User: An exposed-looking loop leucine marks this site on the UspA domain-containing protein from Oleidesulfovibrio. The binder is a nanobody, numbered sequentially along its chain.

Target: MAFKKILLAVDGSSNSRFAMRHAVALARCSEGQVVLMHCFGEVPNLIGGAARTEIAAEMHKNAEEMIQVFREDLEREGVKFTVRIEHGKPSDTIVEVADDEKCDVIVMGSRGLNDFEGMLLGSVAHRVLSMSGVPVLVSR

Starting nanobody: QVQLQESGGGLVQAGGSLRLSCAASGSISSIYSMTWYRQAPGKQREWVATMFRGNRALYASSVEGRFTLSRDNAKNTVYLQMNSLKPEDTAVYYCNLLYGSGPYWGQGTQVTVSS

Backbone model:
């Protein structure tokens, strides 16, 4: 066993920071590495023309800035890691990246930016749990 | 999921001002990106403005220079300050998350600009 290649999926919510701490702990125990991943969405269909291009560029820039915080934290913790910034449906993308990178565990927050405060398990986490072929650590 | 509530609409004369609010609730510490749309009677819903992380904003050409986005992170609220209002700004205004894929359009807030 293992847990030597850990997918850490983050979205900038407070639960993502808890998830990061758990991924660091696993990587240290296993002497493994982290695949740090963020998935951002598509430009809404209602936005067209030149504005679409500007918004797409800004969405990517926002994703880079958000993930940079986690990159810095992982560097500070001395954990080996790589970075994946993706766009699309988060749940599908998380499972696909975990498979592609041959991760043996997925670590993520229980709720993301779009989830209601009283919810115990967000929609992305629920779908990842149902689709994943590897253990999923849901952090709260 | 995050719940969004629009408010601040009303009836105003041309040239006047209104401030719309989009308030978010949930366990997340802040809303990073939000988008305003509007739908006038008989027209398709159209993009108005987007607020990005770090208070950067983009505006549709029809409102640029007249509308301004701002945010209050403590209240998880984004504001749309609408100045120099024109009758063609009359619409129901909706907010939604930029990165959210949820289909949850609220009832919006009505803005009516009389000439």
């Amino acid at each position: 066993m293992a847990f030597k290649k850990i997918l850490l999926a983050v979205d900038g919510s407070s639960n993502s920071r808890f998830a990061m701490r758990h991924a660091v702990a696993l990587a240290r125990c296993s002497e493994g590495q982290v695949v740090l991943m963020h998935c951002f969405g598509e430009v809404p269909n209602l936005i067209g023309g030149a504005a679409r291009t500007e918004i797409a560029a800004e969405m990517h820039k926002n994703a880079e800035e958000m993930i940079q915080v986690f990159r810095e934290d992982l560097e500070r913790e001395g954990v080996k890691f790589t970075v994946r910034i993706e766009h699309g449906k988060p749940s599908d993308t998380i499972v696909e990246v975990a498979d592609d990178e041959k991760c043996d565990v997925i670590v993520m927050g229980s709720r993301g930016l779009n989830d209601f405060e009283g919810m115990l398990l967000g929609s992305v986490a629920h779908r990842v749990l149902s689709m994943s072929g590897v253990p999923v650590l849901v952090s709260r | 999921q995050v719940q969004l509530q629009e408010s601040g609409g009303g009836l105003v004369q041309a040239g006047g001002s209104l401030r719309l609010s989009c308030a978010a609730s949930g366990s997340i510490s802040s809303i990073y990106s939000m988008t305003w749309y509007r739908q006038a009677p008989g027209k398709q819903r159209e993009w108005v403005a987007t607020m990005f992380r770090g208070n950067r904003a983009l505006y549709a050409s029809s409102v640029e220079g007249r509308f301004t986005l701002s945010r209050d992170n403590a209240k998880n609220t984004v504001y749309l300050q609408m100045n120099s209002l024109k009758p063609e700004d009359t619409a129901v205004y909706y907010c939604n998350l930029l990165y959210g894929s949820g289909p949850y359009w609220g009832q919006g807030t009505q803005v009516t600009v009389s000439s």

How do they meet?

Model: That leucine, the target's L46, lies against the binder's framework residues Y37, R45 and W105, while CDR2 rests on the target helix carrying I55 and E58. All structures and outcomes here come from computation, not experiment.

User: I can only afford variants that improve binding. Does R53Y/L98W qualify?

Model: It doesn't; predicted binding is flat. The binder's R53 grazes the helix, and its L98 sits against target P44 and M59. The aromatic replacements cannot be placed reliably, so contacts offer no explanation.

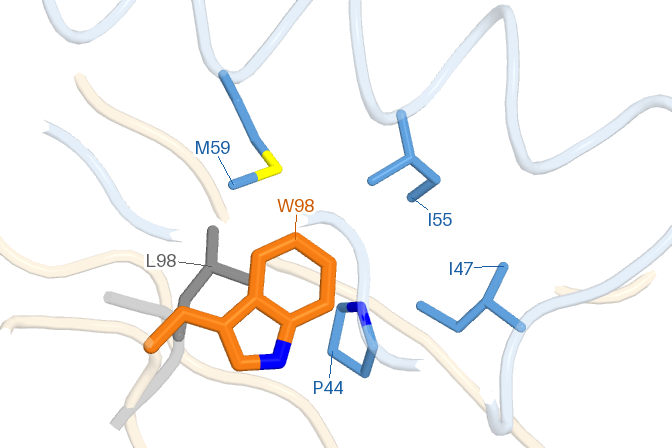
L98W, with the old side chain gray, the new one orange, and target P44, I47, I55 and M59 blue. These views use one predicted model apiece and draw its polar contacts as dashes; the text counts only contacts that most of the models share.

User: Would S27D/Y32R hold the target more firmly?

Model: No, about as firmly, by prediction. In CDR1, S27 touches target E117, while Y32 meets target L113 and hydrogen-bonds to the backbone of G12. The variant's pose is uncertain, and the start remains the running best.

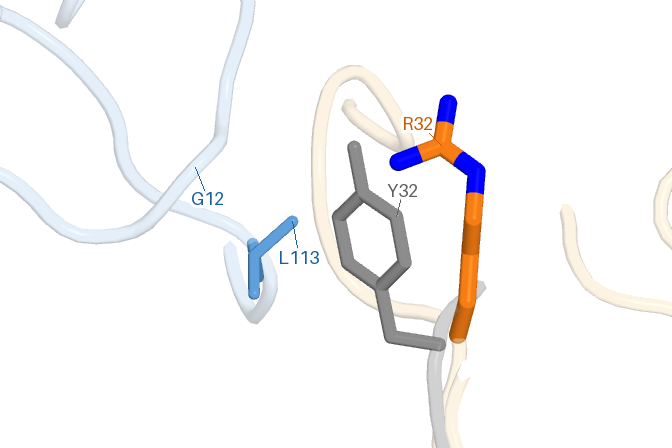
Y32R laid onto the earlier pose, beside target G12 and L113.

User: Is L58I beneficial, detrimental or neutral?

Model: Beneficial in the model, so it is kept. Both side chains lie against target E54 and I55. Isoleucine branches nearer the backbone and may fit this helix face more closely.

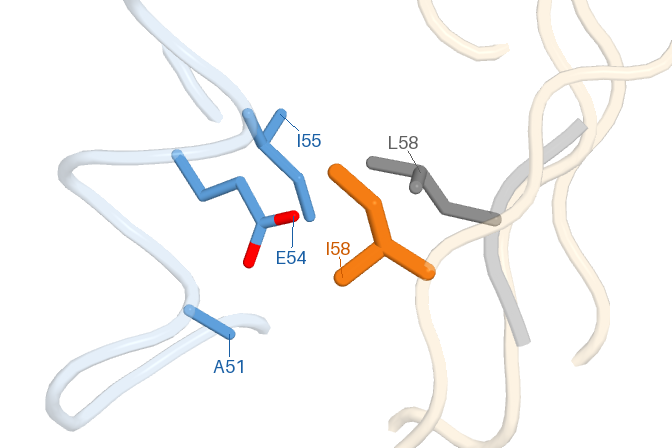
L58I beside target A51, E54 and I55.

User: Could S33M/S101H cost some grip?

Model: No, the predicted grip tightens, and both edits carry forward. S33 only brushes target N62, whereas the longer M33 packs against E58 and M59. H101, like the serine, just grazes target N114. Methionine plausibly fills a gap, but this step cannot separate the edits.

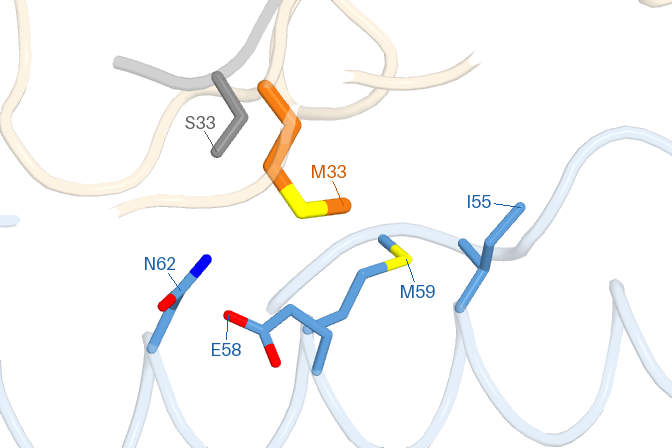
S33M beside target I55, E58, M59 and N62.

User: Does I31T/R56I earn a place in my budget?

Model: It doesn't; computed binding is level. T31 gains packing and a backbone hydrogen bond with target N62, where I31 has no stable partner. I56, however, loses the arginine's salt bridges to target E54 and E58. Gain and loss may cancel.

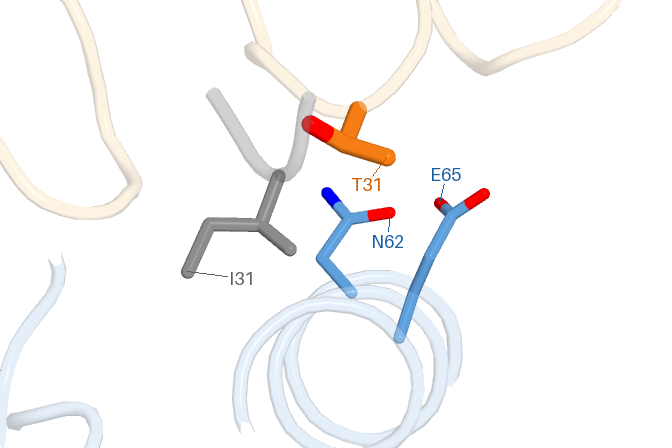
I31T near target N62 and E65, with the old binder laid onto the new pose.

User: Would P103E give a firmer hold?

Model: Yes, the modelled hold is firmer, and it joins the running best. Neither residue keeps contact with the target, so the effect may be indirect, perhaps from freeing CDR3 of a rigid proline. Binder T50, Y99 and H101 gain target I55, L113 and P90 respectively, though some other helix contacts lapse.

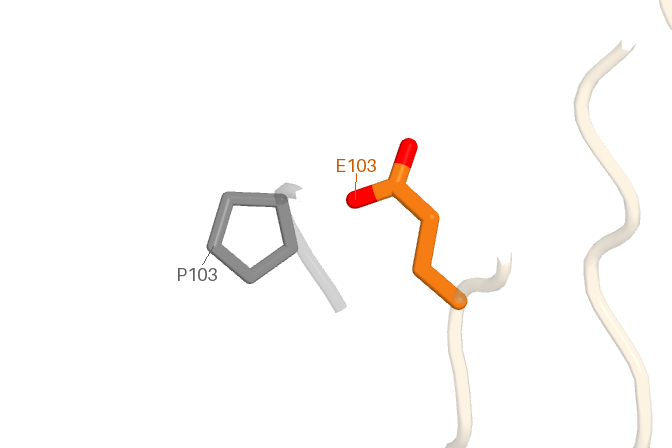
P103E, with the old binder laid onto the new pose and no target residue near enough to draw.

User: Which label fits G100A: beneficial, detrimental or neutral?

Model: Strongly detrimental, as predicted. G100 skims target L113 and N114, and the alanine variant has no dependable pose. CDR3 may need glycine's small size or backbone freedom here.

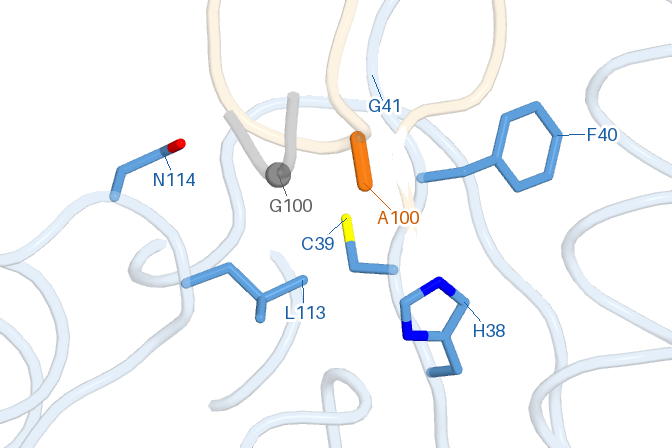
G100A among target H38, C39, F40, G41, L113 and N114.

User: Could Y32T/M33G weaken the grip?

Model: Yes, it is expected to loosen. In the running best, Y32 has packing and a backbone hydrogen bond with target N62, and M33 meets target P44 and M59. T32 hardly reaches the target, G33 loses contact, and the pose shifts. Together, the larger side chains may brace the binder.

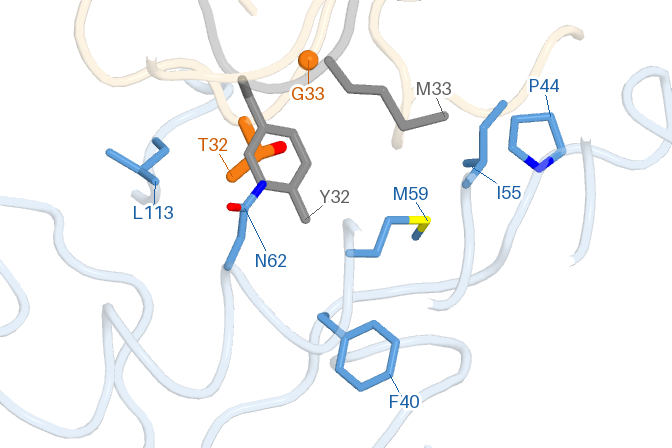
Y32T/M33G near target F40, P44, M59 and N62.

User: Does L98F qualify as an improvement?

Model: It doesn't; predicted binding is about the same, so leucine stays. Phenylalanine keeps target P44 and adds M59, but binder G102 loses its backbone hydrogen bond to target N114. Leucine seems to supply enough nonpolar surface already.

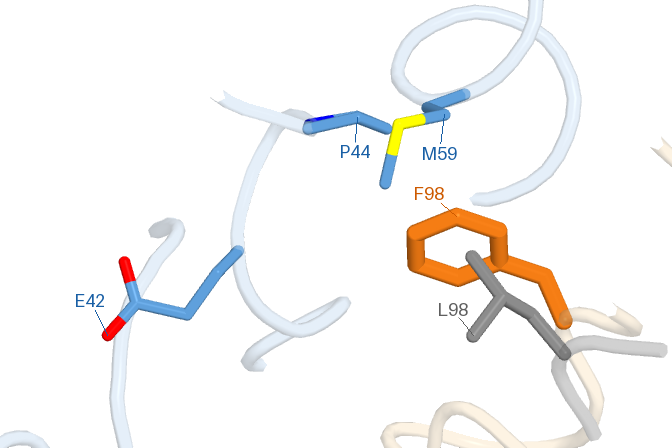
L98F beside target E42, P44 and M59.

User: With R56H, would the binder hold on more firmly?

Model: No, the computed hold is much as before, and arginine stays. R56 forms a salt bridge with target E58 but lies near the similarly charged K61. Histidine touches and hydrogen-bonds to E58, perhaps giving up attraction and repulsion together.

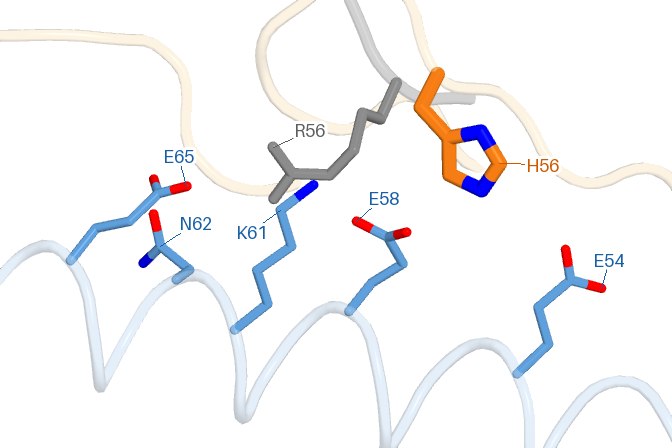
R56H beside target E54, E58 and K61.

User: How would you label L98D?

Model: Detrimental, by prediction. Aspartate loses leucine's contact with target P44, and binder Y99 loses its backbone hydrogen bond to target N114. A short, charged side chain is probably a poor partner for proline's nonpolar ring.

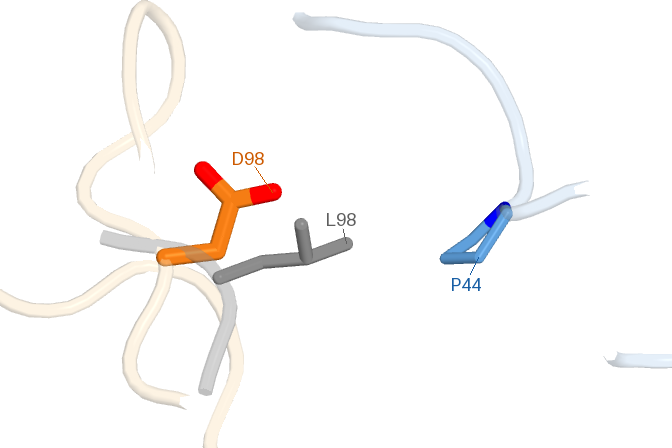
L98D beside target P44.

User: Could R56G/H101S cost the binder some grip?

Model: Yes, the modelled grip loosens. G56 gives up target E58 and K61. By this step, H101 nestles against target C39, F40 and P90 and hydrogen-bonds to the C39 backbone. Serine keeps P90 and bonds to N114, but loses C39 and F40. Either edit could be responsible.

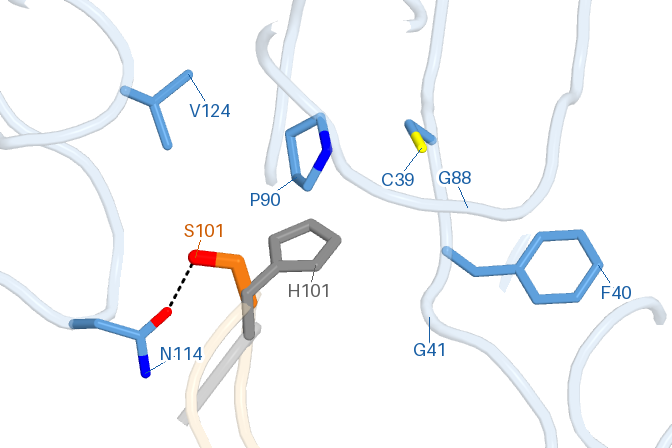
H101S among target C39, F40, P90 and N114.

User: Is I31N/R56F worth my budget?

Model: It is; predicted binding rises, and both edits are kept. N31 adds a hydrogen bond to target N62. F56 trades the salt bridge for packing along target E54, I55 and E58, while binder R53 now pairs with E58. A neutral ring may suit this surface near the target's K61, though neither edit is tried alone.

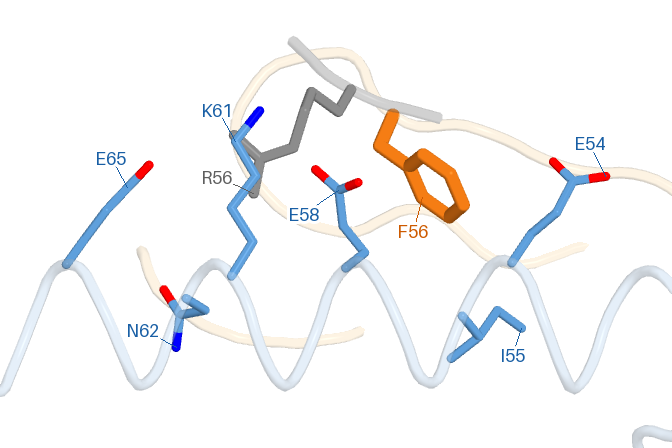
R56F beside target E54, I55, E58 and K61.

User: Would G100S make the hold firmer?

Model: No, far less firm in the model. Serine brushes target D11, H38 through G41, P90 and N114 without settling against any, and binder N31 and F52 lose target N62. As with alanine, even a small side chain seems to disturb the fit.

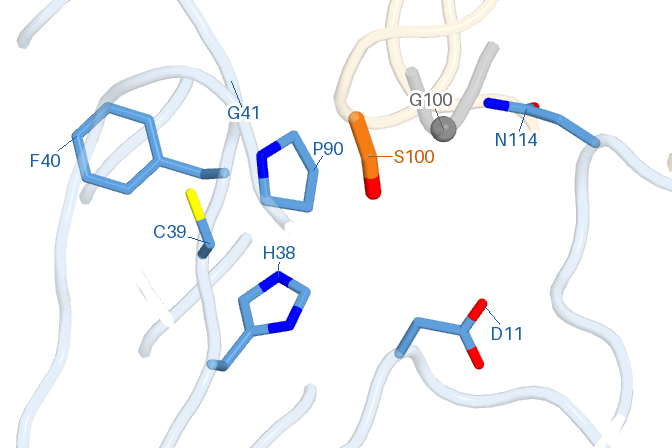
G100S among target D11, H38, C39, F40, G41, P90 and N114.

User: Choose one label for G102L/Y104Q: beneficial, detrimental or neutral.

Model: Detrimental, as computed. L102 keeps glycine's backbone hydrogen bond to target N114 and adds packing there, but Q104 loses tyrosine's hydrogen bond to that residue. Some contacts with target E58 and N62 also disappear. The lost bond or a stiffer loop might explain it.

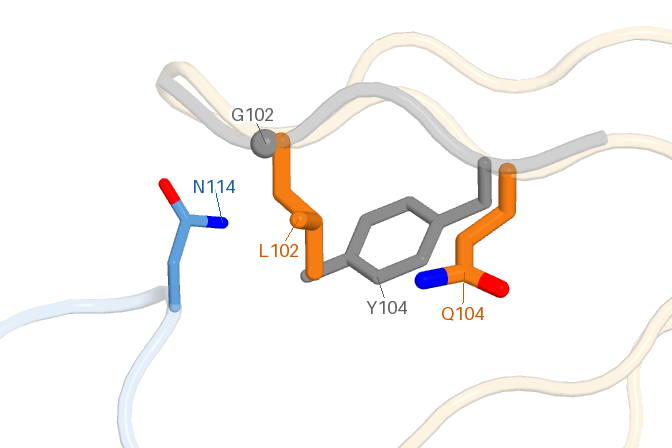
G102L/Y104Q beside target N114.

User: Which design is best overall?

Model: The one carrying I31N/S33M/R56F/L58I/S101H/P103E, which has a confidently modelled interface and is predicted to bind far better than the start.

Final nanobody: QVQLQESGGGLVQAGGSLRLSCAASGSISSNYMMTWYRQAPGKQREWVATMFRGNFAIYASSVEGRFTLSRDNAKNTVYLQMNSLKPEDTAVYYCNLLYGHGEYWGQGTQVTVSS

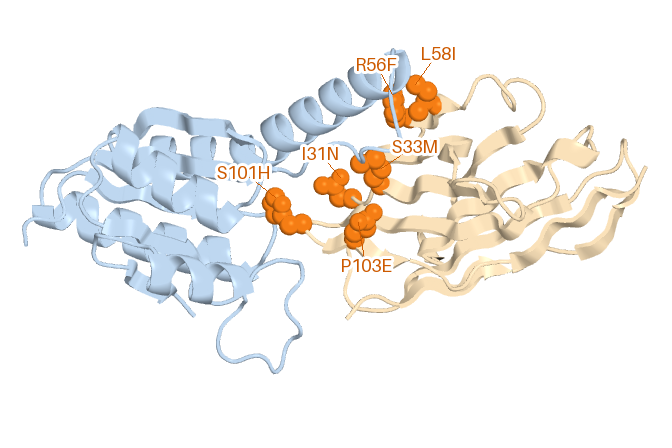
The final complex, with the target pale blue, the binder pale orange, and side chains that differ from the start as orange spheres.

User: What does this target want from a binder?

Model: The predictions favor nonpolar cover for the target helix from A51 to N62, supplied by binder M33, F52, F56 and I58. Polar partners complete it, with N31 bonding to target N62 and R53 pairing with target E58 and E65. Framework Y37, R45 and W47 cover the target's L46 and I47.

In CDR3, they favor leucine or phenylalanine at 98 against target P44, histidine at 101 against target C39, F40 and P90, and glutamate over proline at 103. Target N114 takes hydrogen bonds from the loop's backbone and Y104. Among the kept edits, only L58I and P103E show their value alone.

They argue against aspartate at 98, shrinking 32 and 33 or 56 and 101 together, and the pair G102L/Y104Q. Above all, they favor keeping glycine at 100, where even alanine or serine is costly.